Mutating a nanobody against a RelE/ParE family toxin

The surface covered by this binder is a patch of helices and neighbouring strand, where hydrophobic side chains lie among charged ones. It belongs to a RelE/ParE family toxin from a type II toxin-antitoxin system of Actinomycetota. The binder is a nanobody (VHH) of 126 residues. All structures and outcomes here are computed predictions about the interface, not measurements.

Target sequence: MGRGRGRIAQPLSVTRRVIIRPAAEQDITDAVDWYAGRAPEQIGRFLDELAAAVTRSAESPRLFRTVHREVRRAALRVFPYFVWFVLDDDADLVRVIAVTHYRRDPAVVRSRLEG

Starting nanobody: QVQLVESGGGLVQAGGSLRLSCAVSGRISRIYATGWFRQAPGKEREFVATITSYNDKTLYADSVKGRFTISRDTAKNMVFLQMNSLKIEDTALYYCAVQTGFDLLYLEEAEAYNYWGQGTQVTVSS

Predicted structure:
Amino acid sequence: MGRGRGRIAQPLSVTRRVIIRPAAEQDITDAVDWYAGRAPEQIGRFLDELAAAVTRSAESPRLFRTVHREVRRAALRVFPYFVWFVLDDDADLVRVIAVTHYRRDPAVVRSRLEG
Amino acid sequence: QVQLVESGGGLVQAGGSLRLSCAVSGRISRIYATGWFRQAPGKEREFVATITSYNDKTLYADSVKGRFTISRDTAKNMVFLQMNSLKIEDTALYYCAVQTGFDLLYLEEAEAYNYWGQGTQVTVSS
């Protein structure tokens, strides 16, 4: 069971820590598995863009407007995925709660806010 | 579900070279990065180098840049650490470790690696 290896340290010039919640980690695994079966040569680029989107979310979270309650989202540049995250100002921390394809029903993201 | 076996450690004189190997087996499709860490007696474990599995990006600790090279052989599921210009300060137990979760932002952090080998000793003498 992945416990979420959550908080990971500096230095990526990022002022906030990032926690990737277990459900989001599973989303990433699912996306990678999908590309592995169809376009394995794209996996490296996908992961690079995912890392870049997470970095932008951590560096400047307020540039991403909230879309439901306190949840914000960042789009990958080329790949049709959103990184969904919440900003925890008190802990100076960003929590990635989902990584979903553009066509995925956002109700999934809402259901994760309770955990 | 991932097994790691290090080899290639030993005794070498300062200025010499060693090549460490990490054989990776098990559920390797989920490995995002393979890294090397080291621990000298009385010190905390420290990051040495890492390589990502899908685009071969490398990252090195400042103390080893220019002297150590990490590389992969994907056909053999092997990761190597070529250590040149060895110094007495490089003496340590060297561990291979992998990330099977998405922690690419934190390649230098031991906590981001969830499977570890048993370690191979490198001893550099004057």
């Amino acid at each position: 069971m992945g416990r979420g290896r959550g908080r990971i340290a500096q230095p990526l010039s990022v002022t906030r820590r990032v926690i990737i919640r277990p459900a989001a980690e599973q989303d990433i695994t699912d996306a990678v598995d999908w590309y592995a079966g169809r376009a394995p040569e794209q996996i490296g680029r996908f992961l690079d863009e995912l890392a870049a989107a997470v970095t932008r979310s951590a560096e400047s979270p307020r540039l991403f407007r909230t879309v439901h309650r306190e949840v914000r989202r960042a789009a990958l540049r080329v790949f049709p995925y959103f990184v969904w995250f919440v900003l925890d100002d008190d802990a100076d921390l960003v929590r990635v709660i989902a990584v979903t394809h553009y066509r995925r029903d956002p109700a999934v993201v809402r259901s994760r806010l309770e955990g | 579900q991932v097994q790691l076996v290090e080899s290639g450690g030993g005794l070498v004189q300062a200025g010499g070279s060693l090549r460490l190997s990490c054989a990776v087996s098990g559920r390797i499709s989920r490995i995002y990065a393979t890294g090397w860490f080291r621990q000298a007696p009385g010190k905390e474990r420290e990051f040495v180098a890492t390589i990502t599995s899908y685009n071969d990006k490398t990252l090195y600790a400042d103390s080893v840049k220019g002297r150590f090279t990490i590389s992969r052989d994907t056909a053999k599921n092997m990761v190597f650490l070529q250590m040149n210009s060895l110094k007495i300060e490089d003496t340590a137990l060297y561990y291979c470790a992998v990330q099977t979760g998405f922690d690419l932002l934190y390649l230098e952090e031991a906590e981001a690696y969830n499977y570890w080998g048993q370690g191979t000793q490198v001893t550099v003498s004057s």

Residues are numbered sequentially along each chain, without an antibody numbering scheme. At the start, the nanobody's CDR1 loop meets target T29, V32, D33 and L47, and CDR2 meets target I43, G44, L47 and D48. CDR3 stretches across the hydrophobic middle of the patch to target V18 on the strand.

Each step mutates the nanobody and compares the result with the baseline, the best design so far. The starting nanobody is the first baseline.

1. Problem: If we introduce Y32M/G101N, should we expect the binder to improve? Solution: No, expect a large decline. In the baseline, Y32 in CDR1 rests against target V32 and L47, while G101 in CDR3 only grazes target E25. The variant has no reliable pose. Methionine gives up a flat, rigid ring, and asparagine may crowd a loop that needs glycine's flexibility, but the two effects cannot be separated. Neither mutation is kept.

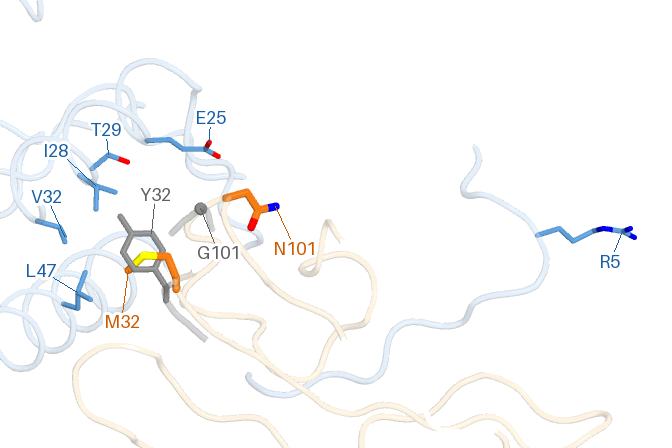
Y32M/G101N near target E25, V32 and L47, with old side chains in gray, new ones in orange and target residues in blue. Here and below, any dashes link polar atoms that lie close in one sampled model; some don't hold up in repeat predictions, and the text doesn't count them.

2. Problem: Is Y54K/L105E something I would regret ordering? Solution: Probably, since predicted binding gets far worse. Y54 in CDR2 covers target I43 and L47, and L105 in CDR3 touches target V54. After mutation, the nanobody cannot be placed with confidence. Both changes bring a charge to a hydrophobic surface, where losing contact with water is costly, so either could be responsible. The baseline stays.

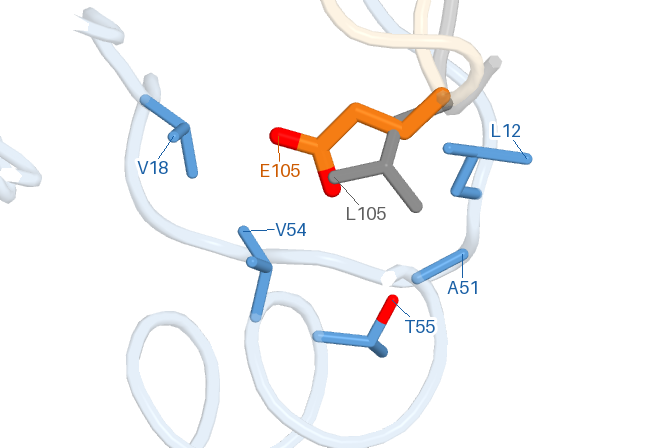
L105E near target V18, A51 and V54, with the variant laid onto the earlier design's pose.

3. Problem: Does predicted binding survive K57Q intact? Solution: No, it weakens. K57 in CDR2 forms a salt bridge with target D48, and with glutamine there the pose is uncertain. Glutamine is long and polar but has no charge, which suggests that the attraction to the aspartate is what counts. K57 is retained.

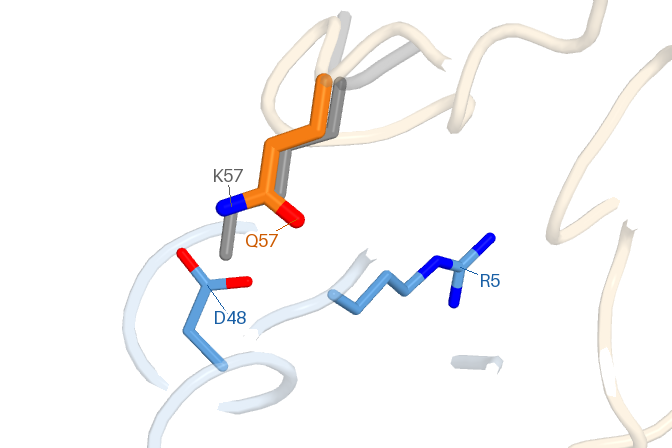
K57Q with target R5 and D48.

4. Problem: Is the Y106D variant predicted to hold the target as well as before? Solution: No, it is expected to hold far less well. Y106 in CDR3 lies against target V18 and hydrogen-bonds to its backbone. The aspartate variant yields no trustworthy pose. Target R16 and R17 are close enough to make an acid look attractive, but this short side chain probably cannot replace the ring's surface or reach. The mutation is dropped.

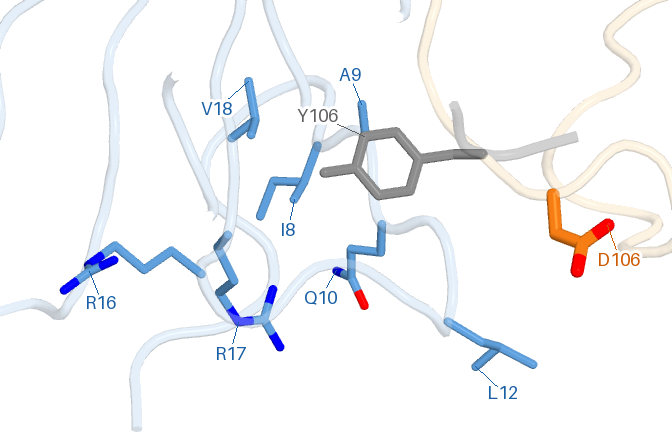
Y106D beside target R16, R17 and V18.

5. Problem: Can the Y106E variant out-bind the baseline in the prediction? Solution: No, it falls far short. Glutamate reaches one carbon farther than aspartate, yet again no dependable pose takes the place of tyrosine's contacts with target V18. Extra length does not rescue an acid here, so the likely need is for a ring that can both cover the strand and donate a hydrogen bond. Y106 stays.

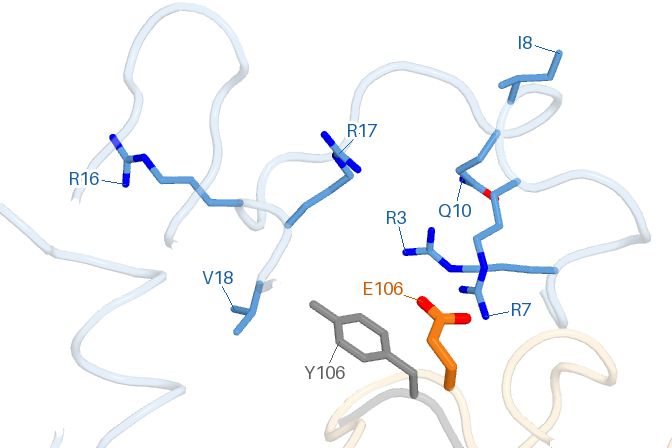
Y106E beside target R16, R17 and V18.

6. Problem: I need a binder at least as good as the baseline. Is R30K/Q99L expected to clear that bar? Solution: Yes, and to surpass it. In CDR1, K30 keeps both of arginine's interactions, the contact with target T29 and the salt bridge to target D33. Position 99 in CDR3 has no lasting target contact as either glutamine or leucine. The pose shifts, and the nanobody's Y32 loses touch with target V32. These contacts do not explain the gain, and neither mutation can claim it alone. Both enter the new baseline.

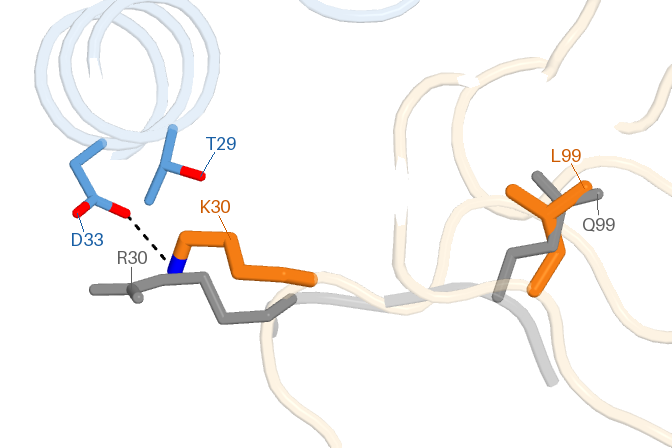
R30K/Q99L with target T29 and D33.

7. Problem: If we introduce L105K, should we expect an improvement? Solution: No, expect a steep decline. In the current baseline, L105 nestles among target V18, A51 and V54, and the lysine variant finds no convincing pose. Those nonpolar side chains suit leucine and offer no partner for a charged amine. This single mutation supports the suspicion from step 2 that the spot rejects charge. Leucine is kept.

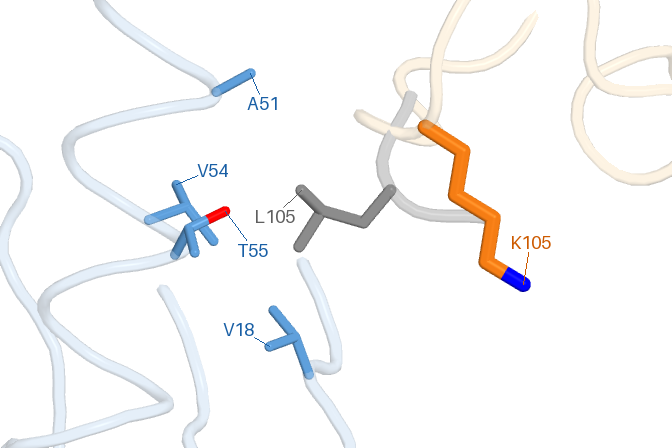
L105K among target V18, A51, V54 and T55.

8. Problem: Would I regret ordering T100E? Solution: No, it improves predicted binding. T100 in CDR3 just brushes target E25, and E100 makes no persistent contact with the target. The differences appear elsewhere. The nanobody's F102 moves off target L50 and A51 and gains target T29 and V32, while its K57 settles more closely against target D48. Glutamate may act indirectly by changing how CDR3 sits, although the contacts do not show how. T100E joins the baseline.

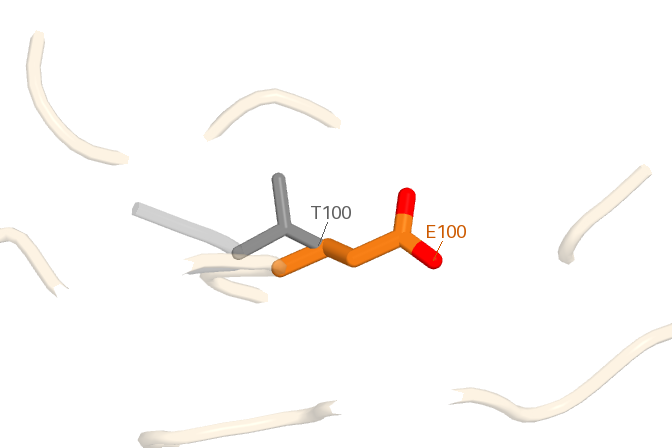
T100E, with no target residue close enough to be drawn.

9. Problem: Does modelled binding come through Y106E/E108A intact? Solution: No, it weakens sharply. Y106 now leans on target R17 while still hydrogen-bonding to the backbone of target V18. E108, also in CDR3, has no regular target contact. The variant's placement is unresolved. Y106E was very costly alone in step 5, so it is the likelier cause, and removing a nearby acid does not make up for it. The baseline is unchanged.

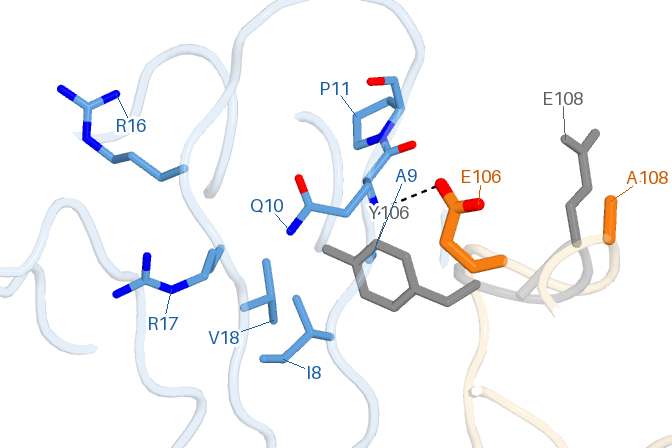
Y106E/E108A near target R16, R17 and V18.

10. Problem: Should the K30Y variant still hold the target as well as before? Solution: No, its predicted hold is much poorer. K30 touches target T29 and pairs with target D33, whereas the tyrosine variant has no well-defined pose. Arginine and lysine both make this salt bridge, so the lost positive charge is a plausible cause, perhaps together with the bulk of the ring. K30 remains.

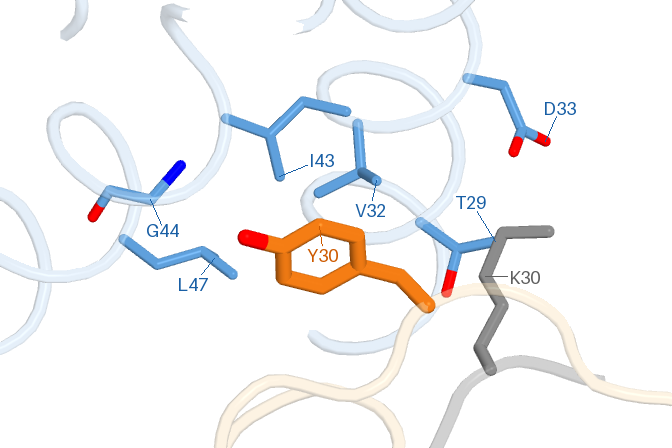
K30Y near target T29, V32 and D33.

11. Problem: Is the L104F/N114D variant predicted to out-bind the baseline? Solution: No, it falls short. L104 in CDR3 contacts target L50 and A51. Phenylalanine keeps both and also reaches target I20 and V54. Position 114, later in CDR3, has no stable target contact before or after. A wider set of contacts therefore does not guarantee a better design. The ring may fit awkwardly, or the new charge may disturb the loop, but this pair cannot tell us which. Both are discarded.

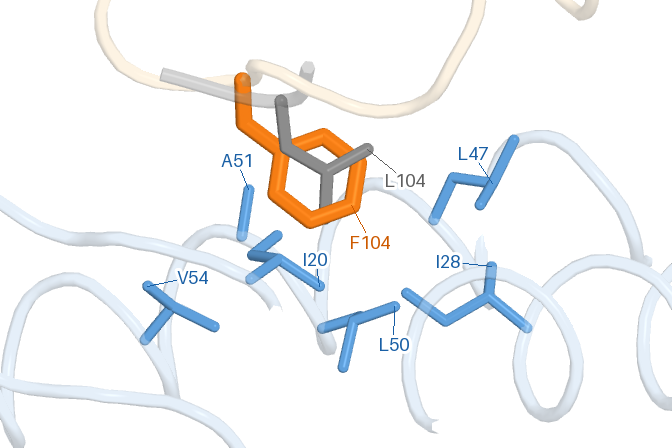
L104F among target I20, L50, A51 and V54.

12. Problem: I need to match the baseline or beat it. Does Y32G clear that bar in the prediction? Solution: No, it misses by a wide margin. Y32 in CDR1 still covers target L47, and with glycine no pose can be trusted. Removing the side chain probably leaves a gap over the leucine and loosens the loop. A need for the ring would also fit the methionine variant of step 1, although that carried a second mutation. Y32 is retained.

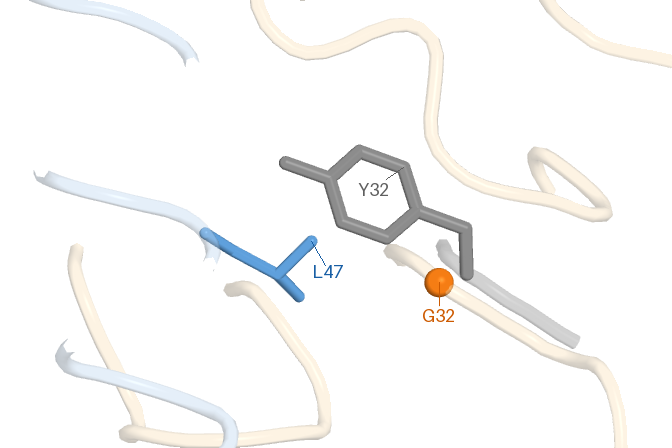
Y32G beside target L47.

13. Problem: If we introduce F102I/Y106R, should we expect a better binder? Solution: No, expect a far worse one. F102 in CDR3 contacts target I28, T29, V32 and L47, and its backbone hydrogen-bonds to target E25. Isoleucine keeps the hydrophobic partners but loses T29 and the hydrogen bond. R106 holds neither of tyrosine's contacts with target R17 and V18, possibly because R17 repels it. The pose also shifts, loosening the nanobody's K57 against target D48 and parting its L105 from target A51. Both mutated sites lose contacts, so neither can take all the blame. The baseline stands.

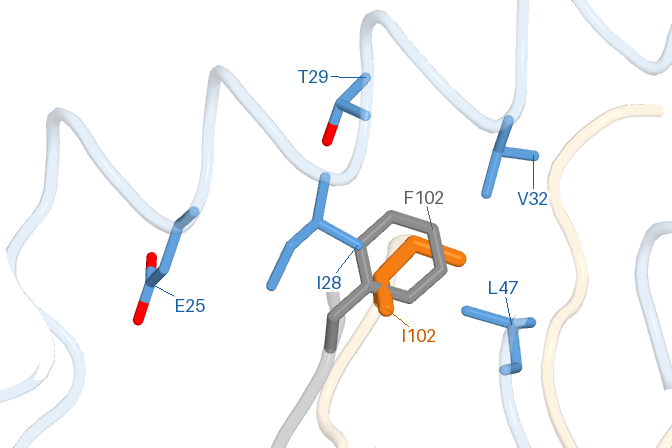
F102I among target E25, I28, T29, V32 and L47.

14. Problem: Is Y54V an order I would regret? Solution: Probably, because computed binding gets much worse. Valine in CDR2 still touches target I43 and L47, as tyrosine does, but the pose moves. The nanobody loses K30's salt bridge to target D33, N55's hydrogen bond to target D48, and K57's snug fit against that same aspartate. Tyrosine's size seems to hold the nanobody where these polar contacts line up, a job that hydrophobicity alone does not do. Y54 stays.

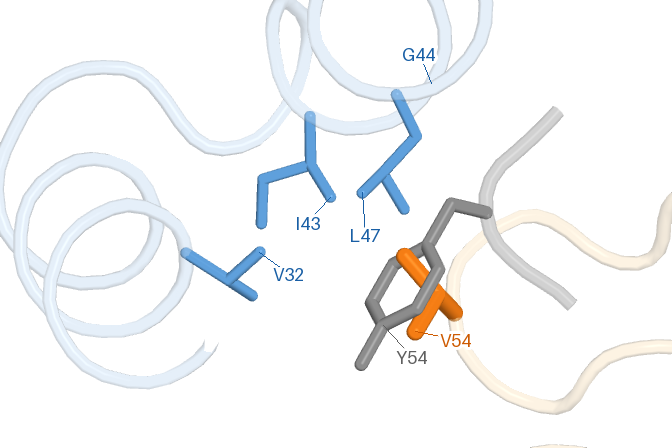
Y54V near target I43, G44 and L47.

15. Problem: Is binding expected to survive F102Y/L105D intact? Solution: No, it is predicted to weaken greatly. In the baseline, F102 sits among target I28, T29, V32 and L47, and L105 among target V18, A51 and V54. The variant gives no credible pose. Tyrosine adds a hydroxyl to a largely nonpolar site, and aspartate again puts a charge at position 105. Given step 7, the charge could be enough, which leaves the effect of F102Y unknown. Neither is carried forward.

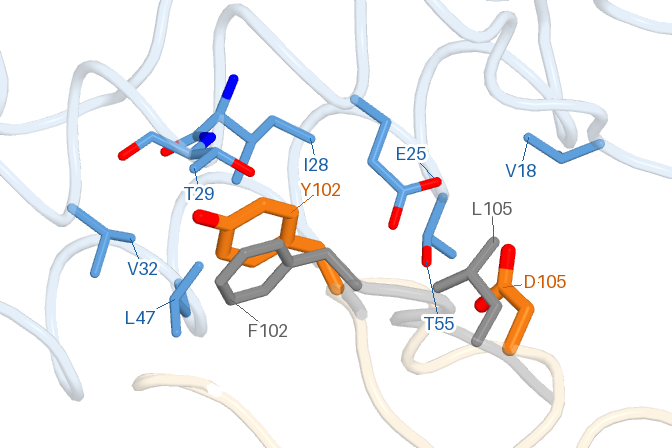
F102Y/L105D near target V18, I28, V32 and L47, with the variant laid onto the earlier design's pose.

16. Problem: Does the K30I/Y106E variant hold the target as well as before in the model? Solution: No, its predicted hold is far weaker. Isoleucine cannot make K30's salt bridge to target D33, and glutamate removes the ring that meets target R17 and V18. No clear pose emerges. The result agrees with steps 5 and 10, though it does not isolate K30I. The baseline is kept.

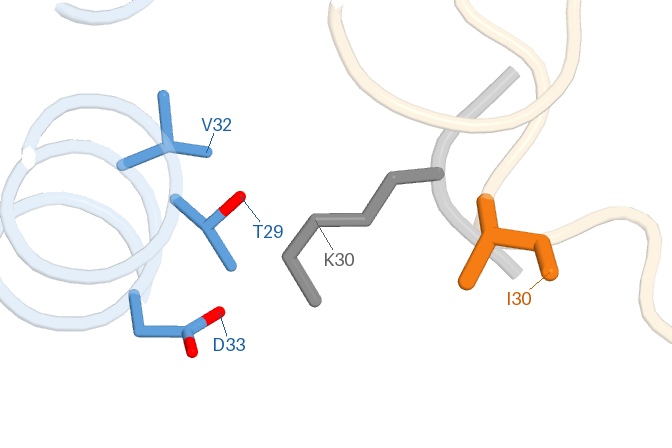
K30I near target T29, V32 and D33, with the variant laid onto the earlier design's pose.

The best design overall is the one from step 8, carrying R30K/Q99L/T100E. It is predicted to bind far better than the starting nanobody, and its interface is modelled with confidence.

Final nanobody: QVQLVESGGGLVQAGGSLRLSCAVSGRISKIYATGWFRQAPGKEREFVATITSYNDKTLYADSVKGRFTISRDTAKNMVFLQMNSLKIEDTALYYCAVLEGFDLLYLEEAEAYNYWGQGTQVTVSS

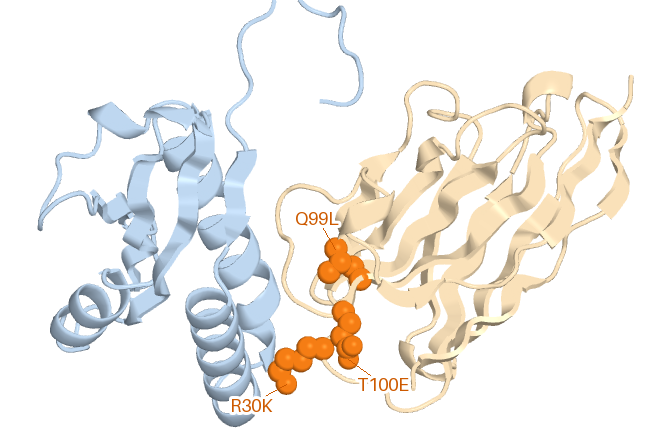
The final complex, with the target in pale blue, the binder in pale orange and the side chains that differ from the start as orange spheres.

For this target, the predictions favor a hydrophobic centre. The binder's Y32, Y54 and F102 converge on target L47, and single mutations argue for keeping large rings at 32 and 54. Leucine at 105 suits target V18, A51 and V54. The best design also keeps phenylalanine at 102 and leucine at 104, though their replacements were tried only alongside other mutations.

Around that centre, the predictions favor a positive side chain at binder position 30 for target D33, lysine at 57 for target D48, and tyrosine at 106 for target R17 and the V18 backbone. In the final model, binder N55 also hydrogen-bonds to target D48 and binder E109 forms a salt bridge with target R17, but neither is tested by mutation.

The predictions disfavor charge at binder positions 105 and 106, loss of the positive charge at 30 or 57, and small side chains at 32 or 54. The gains come with the main interactions preserved, through a conservative swap at 30 made together with L99, and through E100, even though neither L99 nor E100 steadily touches the target.